# Antibody replacements against nucleoid-associated protein CFK52_01580

The target is nucleoid-associated protein CFK52_01580 from Chloracidobacterium. Its site combines strands, a glycine-rich loop and helices bearing both acidic and nonpolar side chains.

Target sequence: MKLPGLDRLPGFERAMEQMQQKQEEMKRALESARCEGASGGGMVRVTVNGLKQVISVKLDPEALSDKEMLEALIVAAVNEAGRRADEATQQQMQQQMSGLLGNLKIPGMS

Starting antibody Fv: VH: QVQLVQSGAEVKKPGASVKVSCKGSGYTFTDSYIHWVRQAPGQRLEWIGEIYPKSGDTYYNQKFKGRVTLTVDISASTAYMELSSLRSEDTAVYYCARLEKLKKLLRTLGVWGQGTLVTVSS VL: DVVMTQSPLSLPVTPGEPASISCRSSQSLEFGKRVIVLNWYLQKPGQSPQLLIYGASNRFSGVPDRFSGSGSGTDFTLKISRVEAEDVGVYYCMQFYYQPITFGQGTKVEIK

The two are predicted to dock like this:
């Protein structure tokens, strides 16, 4: 989004560069994060990263005895892992955006 | 008769560690997970983690990350829970419980130890 | 974490009368065609918890038939058809499906 006259303010380019650098740092942090969801008392364990990409799935062999139940357990574990990933990253995003917005001052808006 | 018998009460200072034992009898010790649960005064039951004695595989509640270690001694049919860097908030009764496998792949904690009071005070 | 919420938290009862305890979970404990992963425990004074009901409605071995469980989705109920003096203690619901495993606050049943 481009606001009228904002690109002519002192420090605008430095603020945009800082925003881009923070976005890259956040993406790398999310890719390296690990969150685990489990279902069925641990019969299915799923690990995702902060972007909710599935990293691993581990199954208790007993879960293989009931295909329909196993499918439900996998869904539950993936969704739980995703929910935990969302919780872990939400606070980090708020802190970074708050810091960035707090440094941006617009003349005449005091 | 399936039984879990735990070690006796402990009094510890903040920053110390405690190791609670849980001896199983009346069943094949290596066939069942052992879970650990605690109950602080006036608080609800809180799950700590689990261990499978045959493999030594563990899974912990993230609340205790880095402070809890679960182990077993198969030859003694005994599970152990060690909690380090104790705080006053860790004052609780600590239970071990055996996993029960039920129909339709349902699971629950069917046999519980008698509990071990751990008191953390200055 | 899945939050388990019980009501009432205190339940004074007269012996021989029925009692009913509610448990609500923050997420569905149903999946597939009807697998319900809700358990009920009784902790008698000075004792460790003991299993009463598993899978929302199945009595564990040795549990008297005056105890029954029902419910689905997020809403579950434990009923005692005729309370006896030996039934006093704290009742907990527990979900053994999502980790960490979580328990309700407890319902203290006592004779009035």

Antibody residues are marked HC (heavy chain) or LC (light chain), with sequential numbering along each; unmarked residues belong to the target. All structures and binding effects here are predictions, not experimental findings. Each design is compared with the reference, the best so far, beginning with the starting antibody.

## HC E50->D + LC F31->L

Would you expect these replacements to loosen the antibody's hold? No, the predicted hold tightens, and this design becomes the reference.

The shorter HC D50 keeps the salt bridge to R45, while LC L31 packs against A72, which phenylalanine only grazes. Elsewhere, HC D57 gains a salt bridge to K58 and LC D1 loses one to R84. Neither replacement can be credited alone.

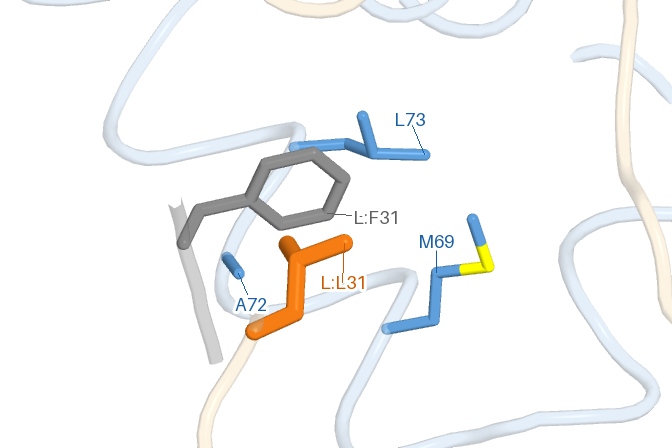
LC F31->L near M69, A72 and L73, with the old side chain gray, the new orange and target residues blue. These views use one predicted model apiece and draw its polar contacts as dashes; the text follows the consensus of the predictions, so the two can differ.

## LC F96->S + LC Q99->L

How would you rate this pair's effect on binding? Harmful, the prediction says, so the reference stays.

Serine at LC 96 makes a backbone hydrogen bond to G41 but lacks the ring's packing there. LC L99 touches A38 as glutamine does, and LC L31 loses A72. Reduced packing may explain the decline.

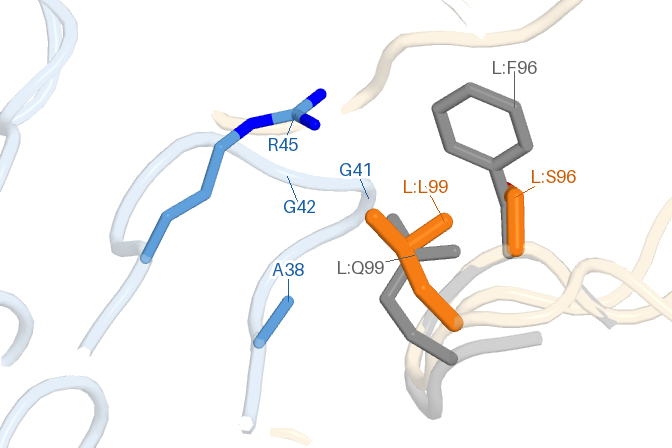
LC F96->S + LC Q99->L near A38, G41 and G42, with the old binder laid onto the new pose.

## HC Y59->F + LC L31->R

Might these replacements make a weaker binder? Yes, it is predicted to be weaker, and neither is kept.

Without its hydroxyl, HC 59 loses hydrogen bonds to R84 and the A38 backbone, along with packing against R45. LC R31 still contacts A72, but brings charge to a nonpolar patch. Either change could be responsible.

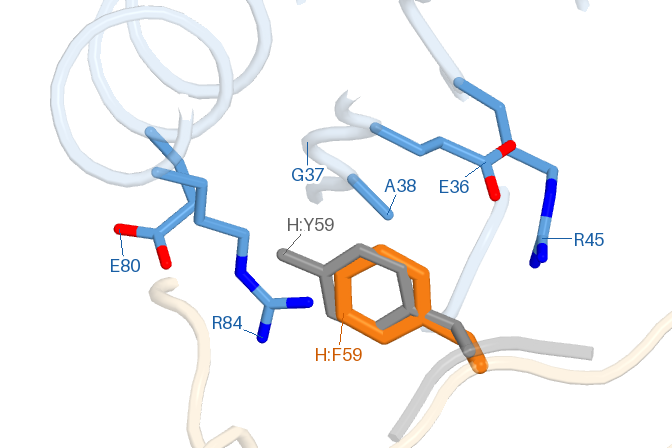
HC Y59->F beside E36, A38, R45 and R84.

## HC L105->T + LC Y97->R

Can you tell whether this pair improves or worsens binding? It greatly worsens predicted binding and is dropped.

In the reference, HC L105 lies against M43, E62 and M69, and LC Y97 against L73 and A76. The design has no reliable pose, so its contacts are unknown, but polar replacements plausibly suit these largely nonpolar surfaces poorly.

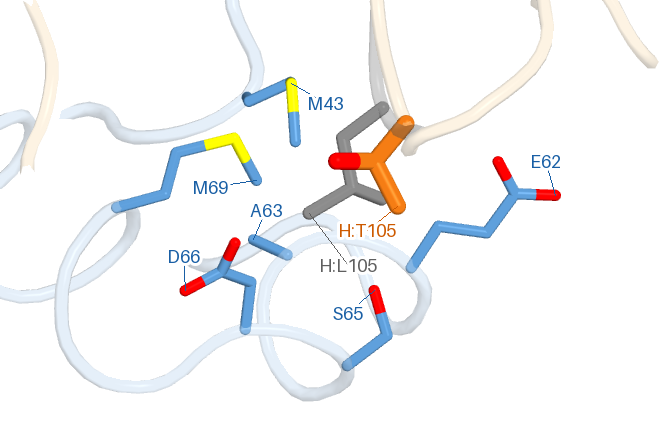
HC L105->T with M43, E62 and M69.

## HC Y59->L + HC L99->D

Would you expect these changes to loosen the hold? Yes, the modelled hold loosens sharply, and the reference stands.

Leucine lacks the ring and hydroxyl that HC Y59 uses along E36 to A38. Aspartate puts charge where HC L99 skims G41, possibly at a cost in shedding water. The antibody cannot be placed confidently enough to check either idea.

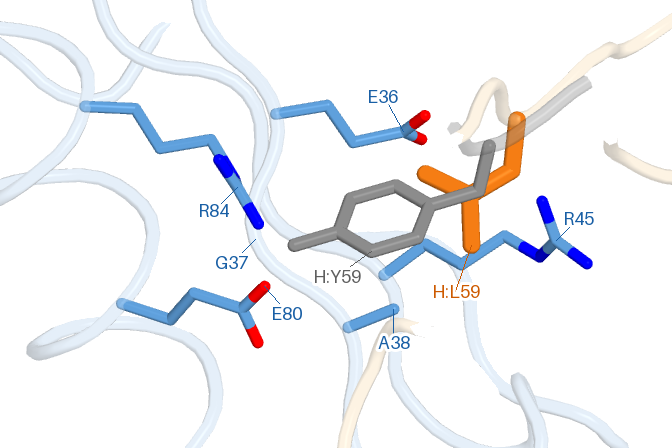
HC Y59->L with E36, G37, A38 and R45.

## HC L105->V + HC R107->E

How do these replacements rate for binding? Very harmful in the prediction, so both are discarded.

HC R107 forms salt bridges with D60 and E62, which glutamate would probably repel. Valine also shortens the side chain that reaches M43 and M69. No dependable pose emerges, and the two effects cannot be separated.

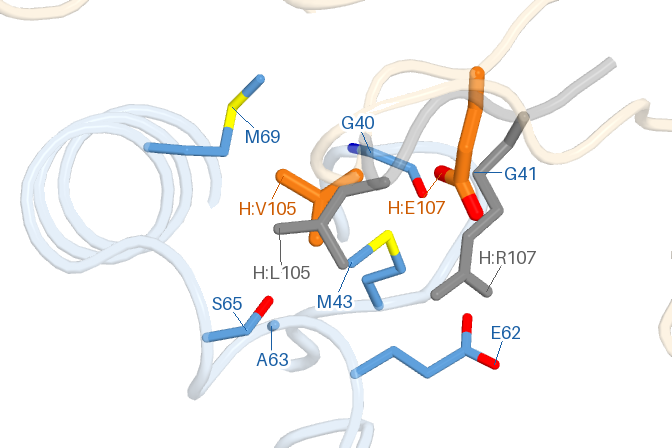
HC L105->V + HC R107->E with M43, E62 and M69.

## HC D57->F + HC Y59->R

Could you say whether this design is a weaker binder? Yes, it is computed to be far weaker and is set aside.

Phenylalanine cannot keep HC D57's salt bridge to K58, and arginine replaces a well-packed tyrosine near R45. The bound arrangement is uncertain, but a more positive surface probably suits these basic residues badly.

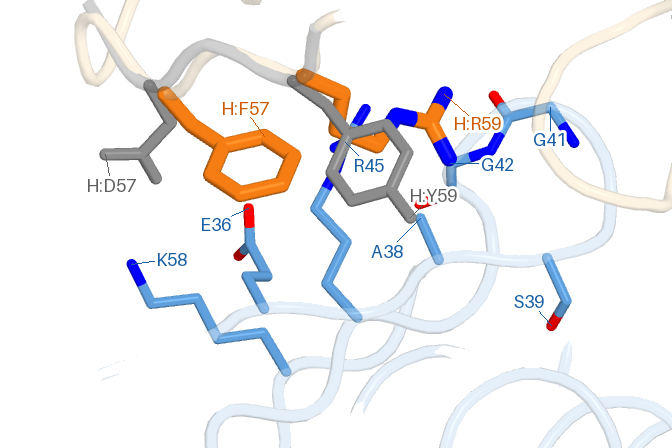
HC D57->F + HC Y59->R near E36, R45 and K58, with the variant laid onto the earlier pose.

## HC Y59->D + LC F96->D

Does this pair improve or worsen binding? It worsens predicted binding severely, leaving the reference in place.

Two rings, one covering E36 to A38 and the other G41, become short acids. No trustworthy pose results; lost packing and repulsion from E36 are possible causes.

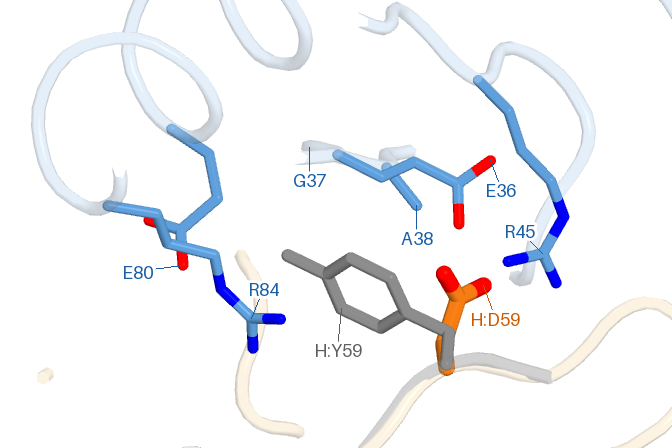
HC Y59->D near E36, A38 and R45, with the variant laid onto the earlier pose.

## HC L105->F + LC Q99->F

Would you expect two phenylalanines to loosen the hold? No, the computed hold tightens, making this the reference.

HC F105 retains M43 and M69, adds D66, and trades packing against E62 for a hydrogen bond from its own backbone. LC F99 extends from A38 onto G41 and G42, whose lack of side chains lets a ring approach closely. Either replacement may help, although LC L31 loses A72.

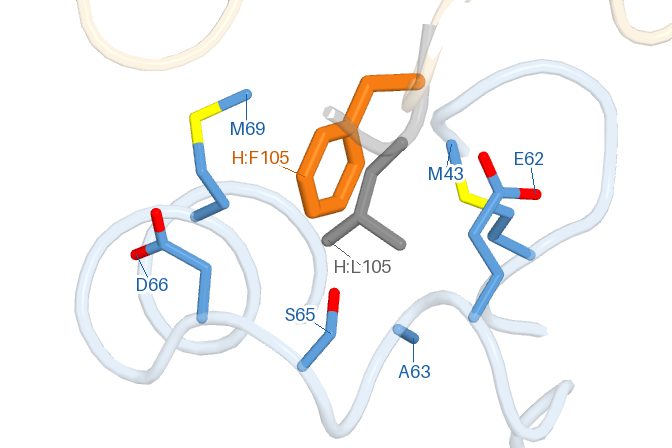
HC L105->F among M43, E62, D66 and M69.

## HC D50->K + HC Y59->R

How would you rate these changes for binding? Harmful, by prediction, and neither carries forward.

HC K50 loses the R45 salt bridge and only brushes G41. HC R59 pairs with E36, but gives up tyrosine's packing and sits near the positive R45. HC D57's bridge to K58 also disappears, so the new pairing seems insufficient compensation.

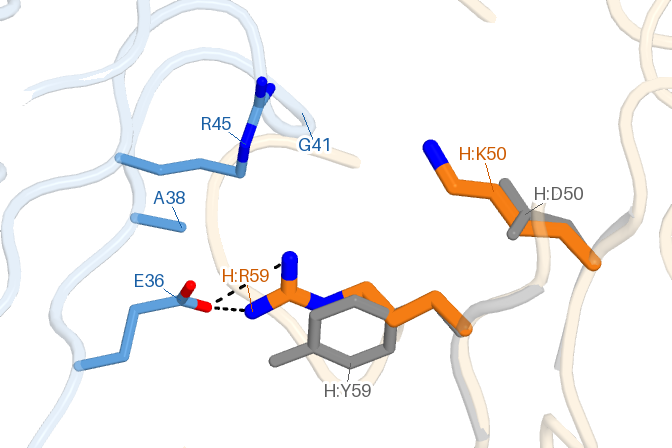
HC D50->K + HC Y59->R near E36, G41 and R45, with the old binder laid onto the new pose.

## HC K101->D + LC Y98->L

Might this pair make a weaker binder? Not weaker; it is predicted to be stronger, and becomes the reference.

LC L98 packs against S39, A76 and E80, whereas tyrosine hardly reaches the target. HC D101 contacts E62 despite their shared negative charge, and HC Y33 gains a hydrogen bond to D60. The added contacts may outweigh that repulsion.

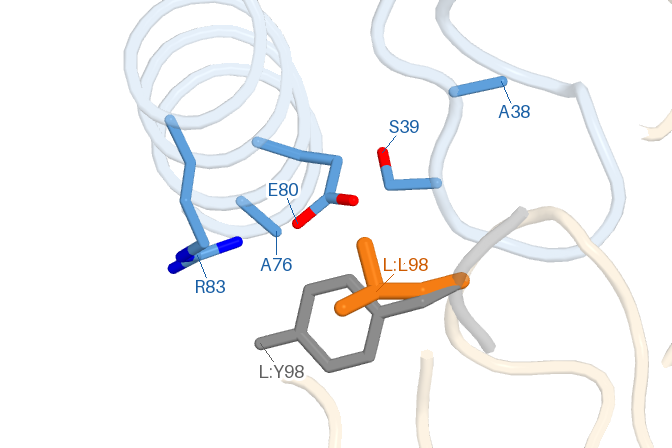
LC Y98->L beside S39, A76 and E80.

## LC G32->L + LC V37->W

Can you tell whether these replacements improve or worsen binding? They improve modelled binding, and both join the reference.

LC L32 rests against E68, M69 and A72, a helical surface that glycine scarcely meets. LC W37 reaches G40, where valine has no consistent contact. Both plausibly fill unused space.

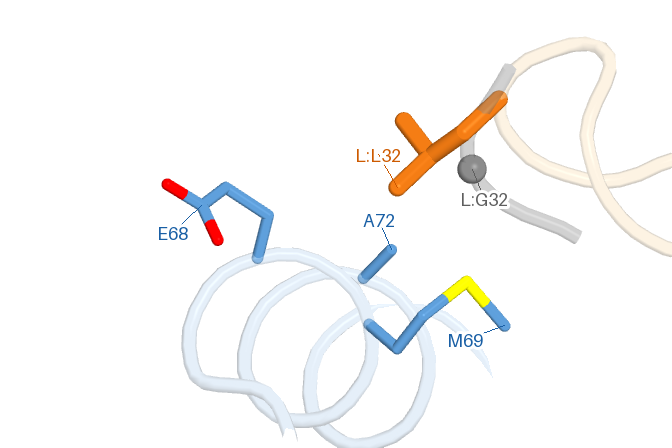
LC G32->L beside E68, M69 and A72.

## HC L106->N + LC V35->M

Would you expect this pair to loosen the hold? No, the predicted hold is about the same, so the reference stays.

Neither residue at HC 106 consistently touches the target, and methionine at LC 35 meets M69 as valine does. That similarity fits the outcome.

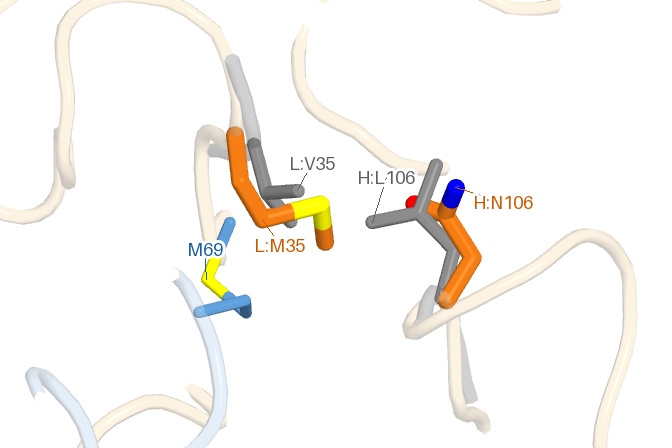
HC L106->N + LC V35->M, shown with M69.

## LC L32->Y + LC W37->Q

How does this design rate for binding? The pair is predicted to be harmful and is not kept.

LC Y32 hydrogen-bonds to E68 but loses A72, while LC Q37 hardly reaches G40. LC K33 takes over the D66 salt bridge from LC R34, which also loses M69. The new polar contacts apparently fail to repay the lost packing.

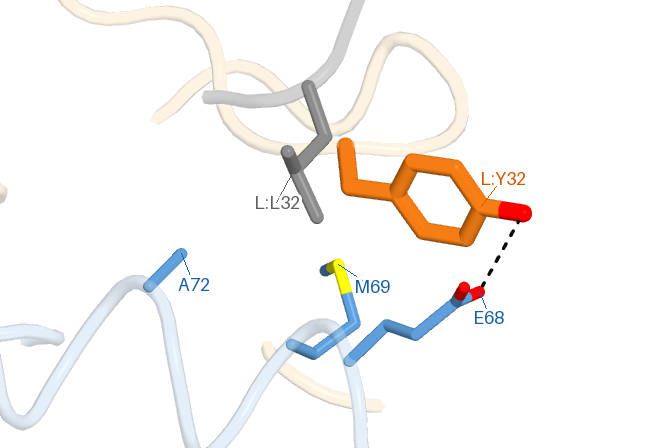
LC L32->Y beside E68, M69 and A72.

## HC D101->K + HC L106->H

Could these replacements make a weaker binder? Not weaker, just about equivalent in the prediction, and the reference remains.

HC K101 exchanges an acid near E62 for a salt bridge to D60, while HC 106 still makes no lasting contact. HC F105 loses L73, but the contacts do not clearly explain why better charge pairing brings no gain.

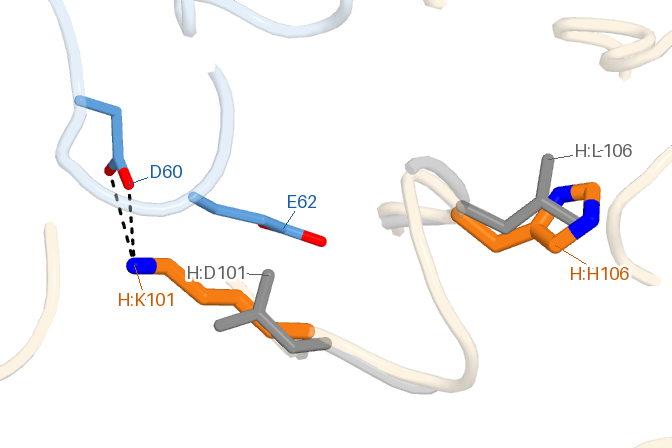
HC D101->K + HC L106->H, shown with D60 and E62.

## HC F105->R + LC L31->M

Does this pair improve or worsen binding? Neither; predicted binding looks similar, and the reference is retained.

LC M31 preserves leucine's contacts with M69, A72 and L73. HC R105 loses much of the ring's packing but keeps M69 and hydrogen-bonds to S65, which may compensate.

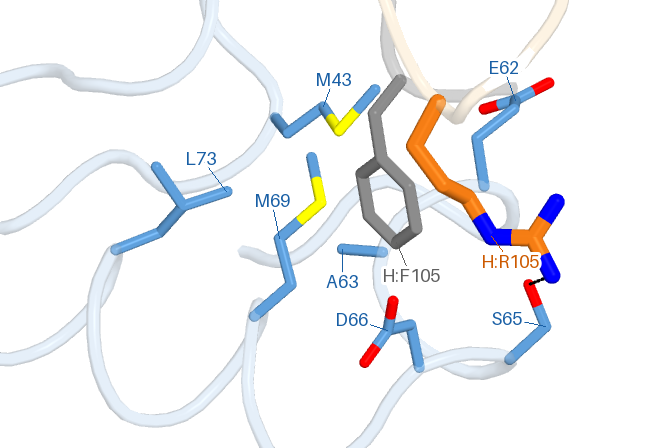
HC F105->R among M43, S65, M69 and L73.

## HC Y33->R + LC R34->S

Would you expect these replacements to loosen the hold? No, the modelled hold is essentially unchanged, and neither is adopted.

HC R33 turns tyrosine's hydrogen bond with D60 into a salt bridge, but brings positive charge near R45. LC S34 loses the D66 bridge and most contact with M69. Gains and losses may cancel.

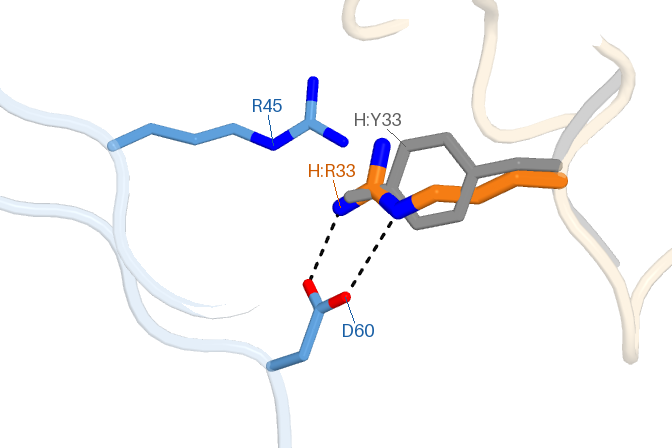
HC Y33->R beside R45 and D60.

## The overall best design

The best design carries HC E50->D + HC K101->D + HC L105->F + LC F31->L + LC G32->L + LC V37->W + LC Y98->L + LC Q99->F. Its predicted binding is far better than the starting antibody's, with a confidently modelled interface.

Its sequence: VH: QVQLVQSGAEVKKPGASVKVSCKGSGYTFTDSYIHWVRQAPGQRLEWIGDIYPKSGDTYYNQKFKGRVTLTVDISASTAYMELSSLRSEDTAVYYCARLEDLKKFLRTLGVWGQGTLVTVSS VL: DVVMTQSPLSLPVTPGEPASISCRSSQSLELLKRVIWLNWYLQKPGQSPQLLIYGASNRFSGVPDRFSGSGSGTDFTLKISRVEAEDVGVYYCMQFYLFPITFGQGTKVEIK

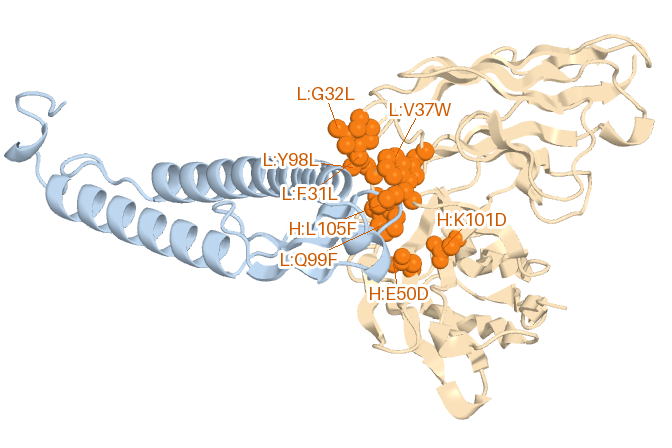
The whole complex, with the target pale blue, the binder pale orange and side chains differing from the start as orange spheres.

## What this target wants

The predictions favor acids at HC 50 and HC 57 facing R45 and K58, arginine at HC 107 facing D60 and E62, and tyrosine at HC 59 along E36 to A38. They also favor aromatic residues at LC 37, 96, 97 and 99 around the glycine loop, with leucine at LC 98 against S39.

Around M69 and A72, the preferred side chains are leucines at LC 31 and 32 and phenylalanine at HC 105, although LC M31 and HC R105 are tolerated together. HC 101 and HC 106 appear permissive.

Because replacements come in pairs, individual preferences remain inferences. The predictions argue against replacing HC Y59, reversing the charge at HC 50 or HC 107, shortening HC 105, or exchanging the rings around the glycine loop for polar side chains.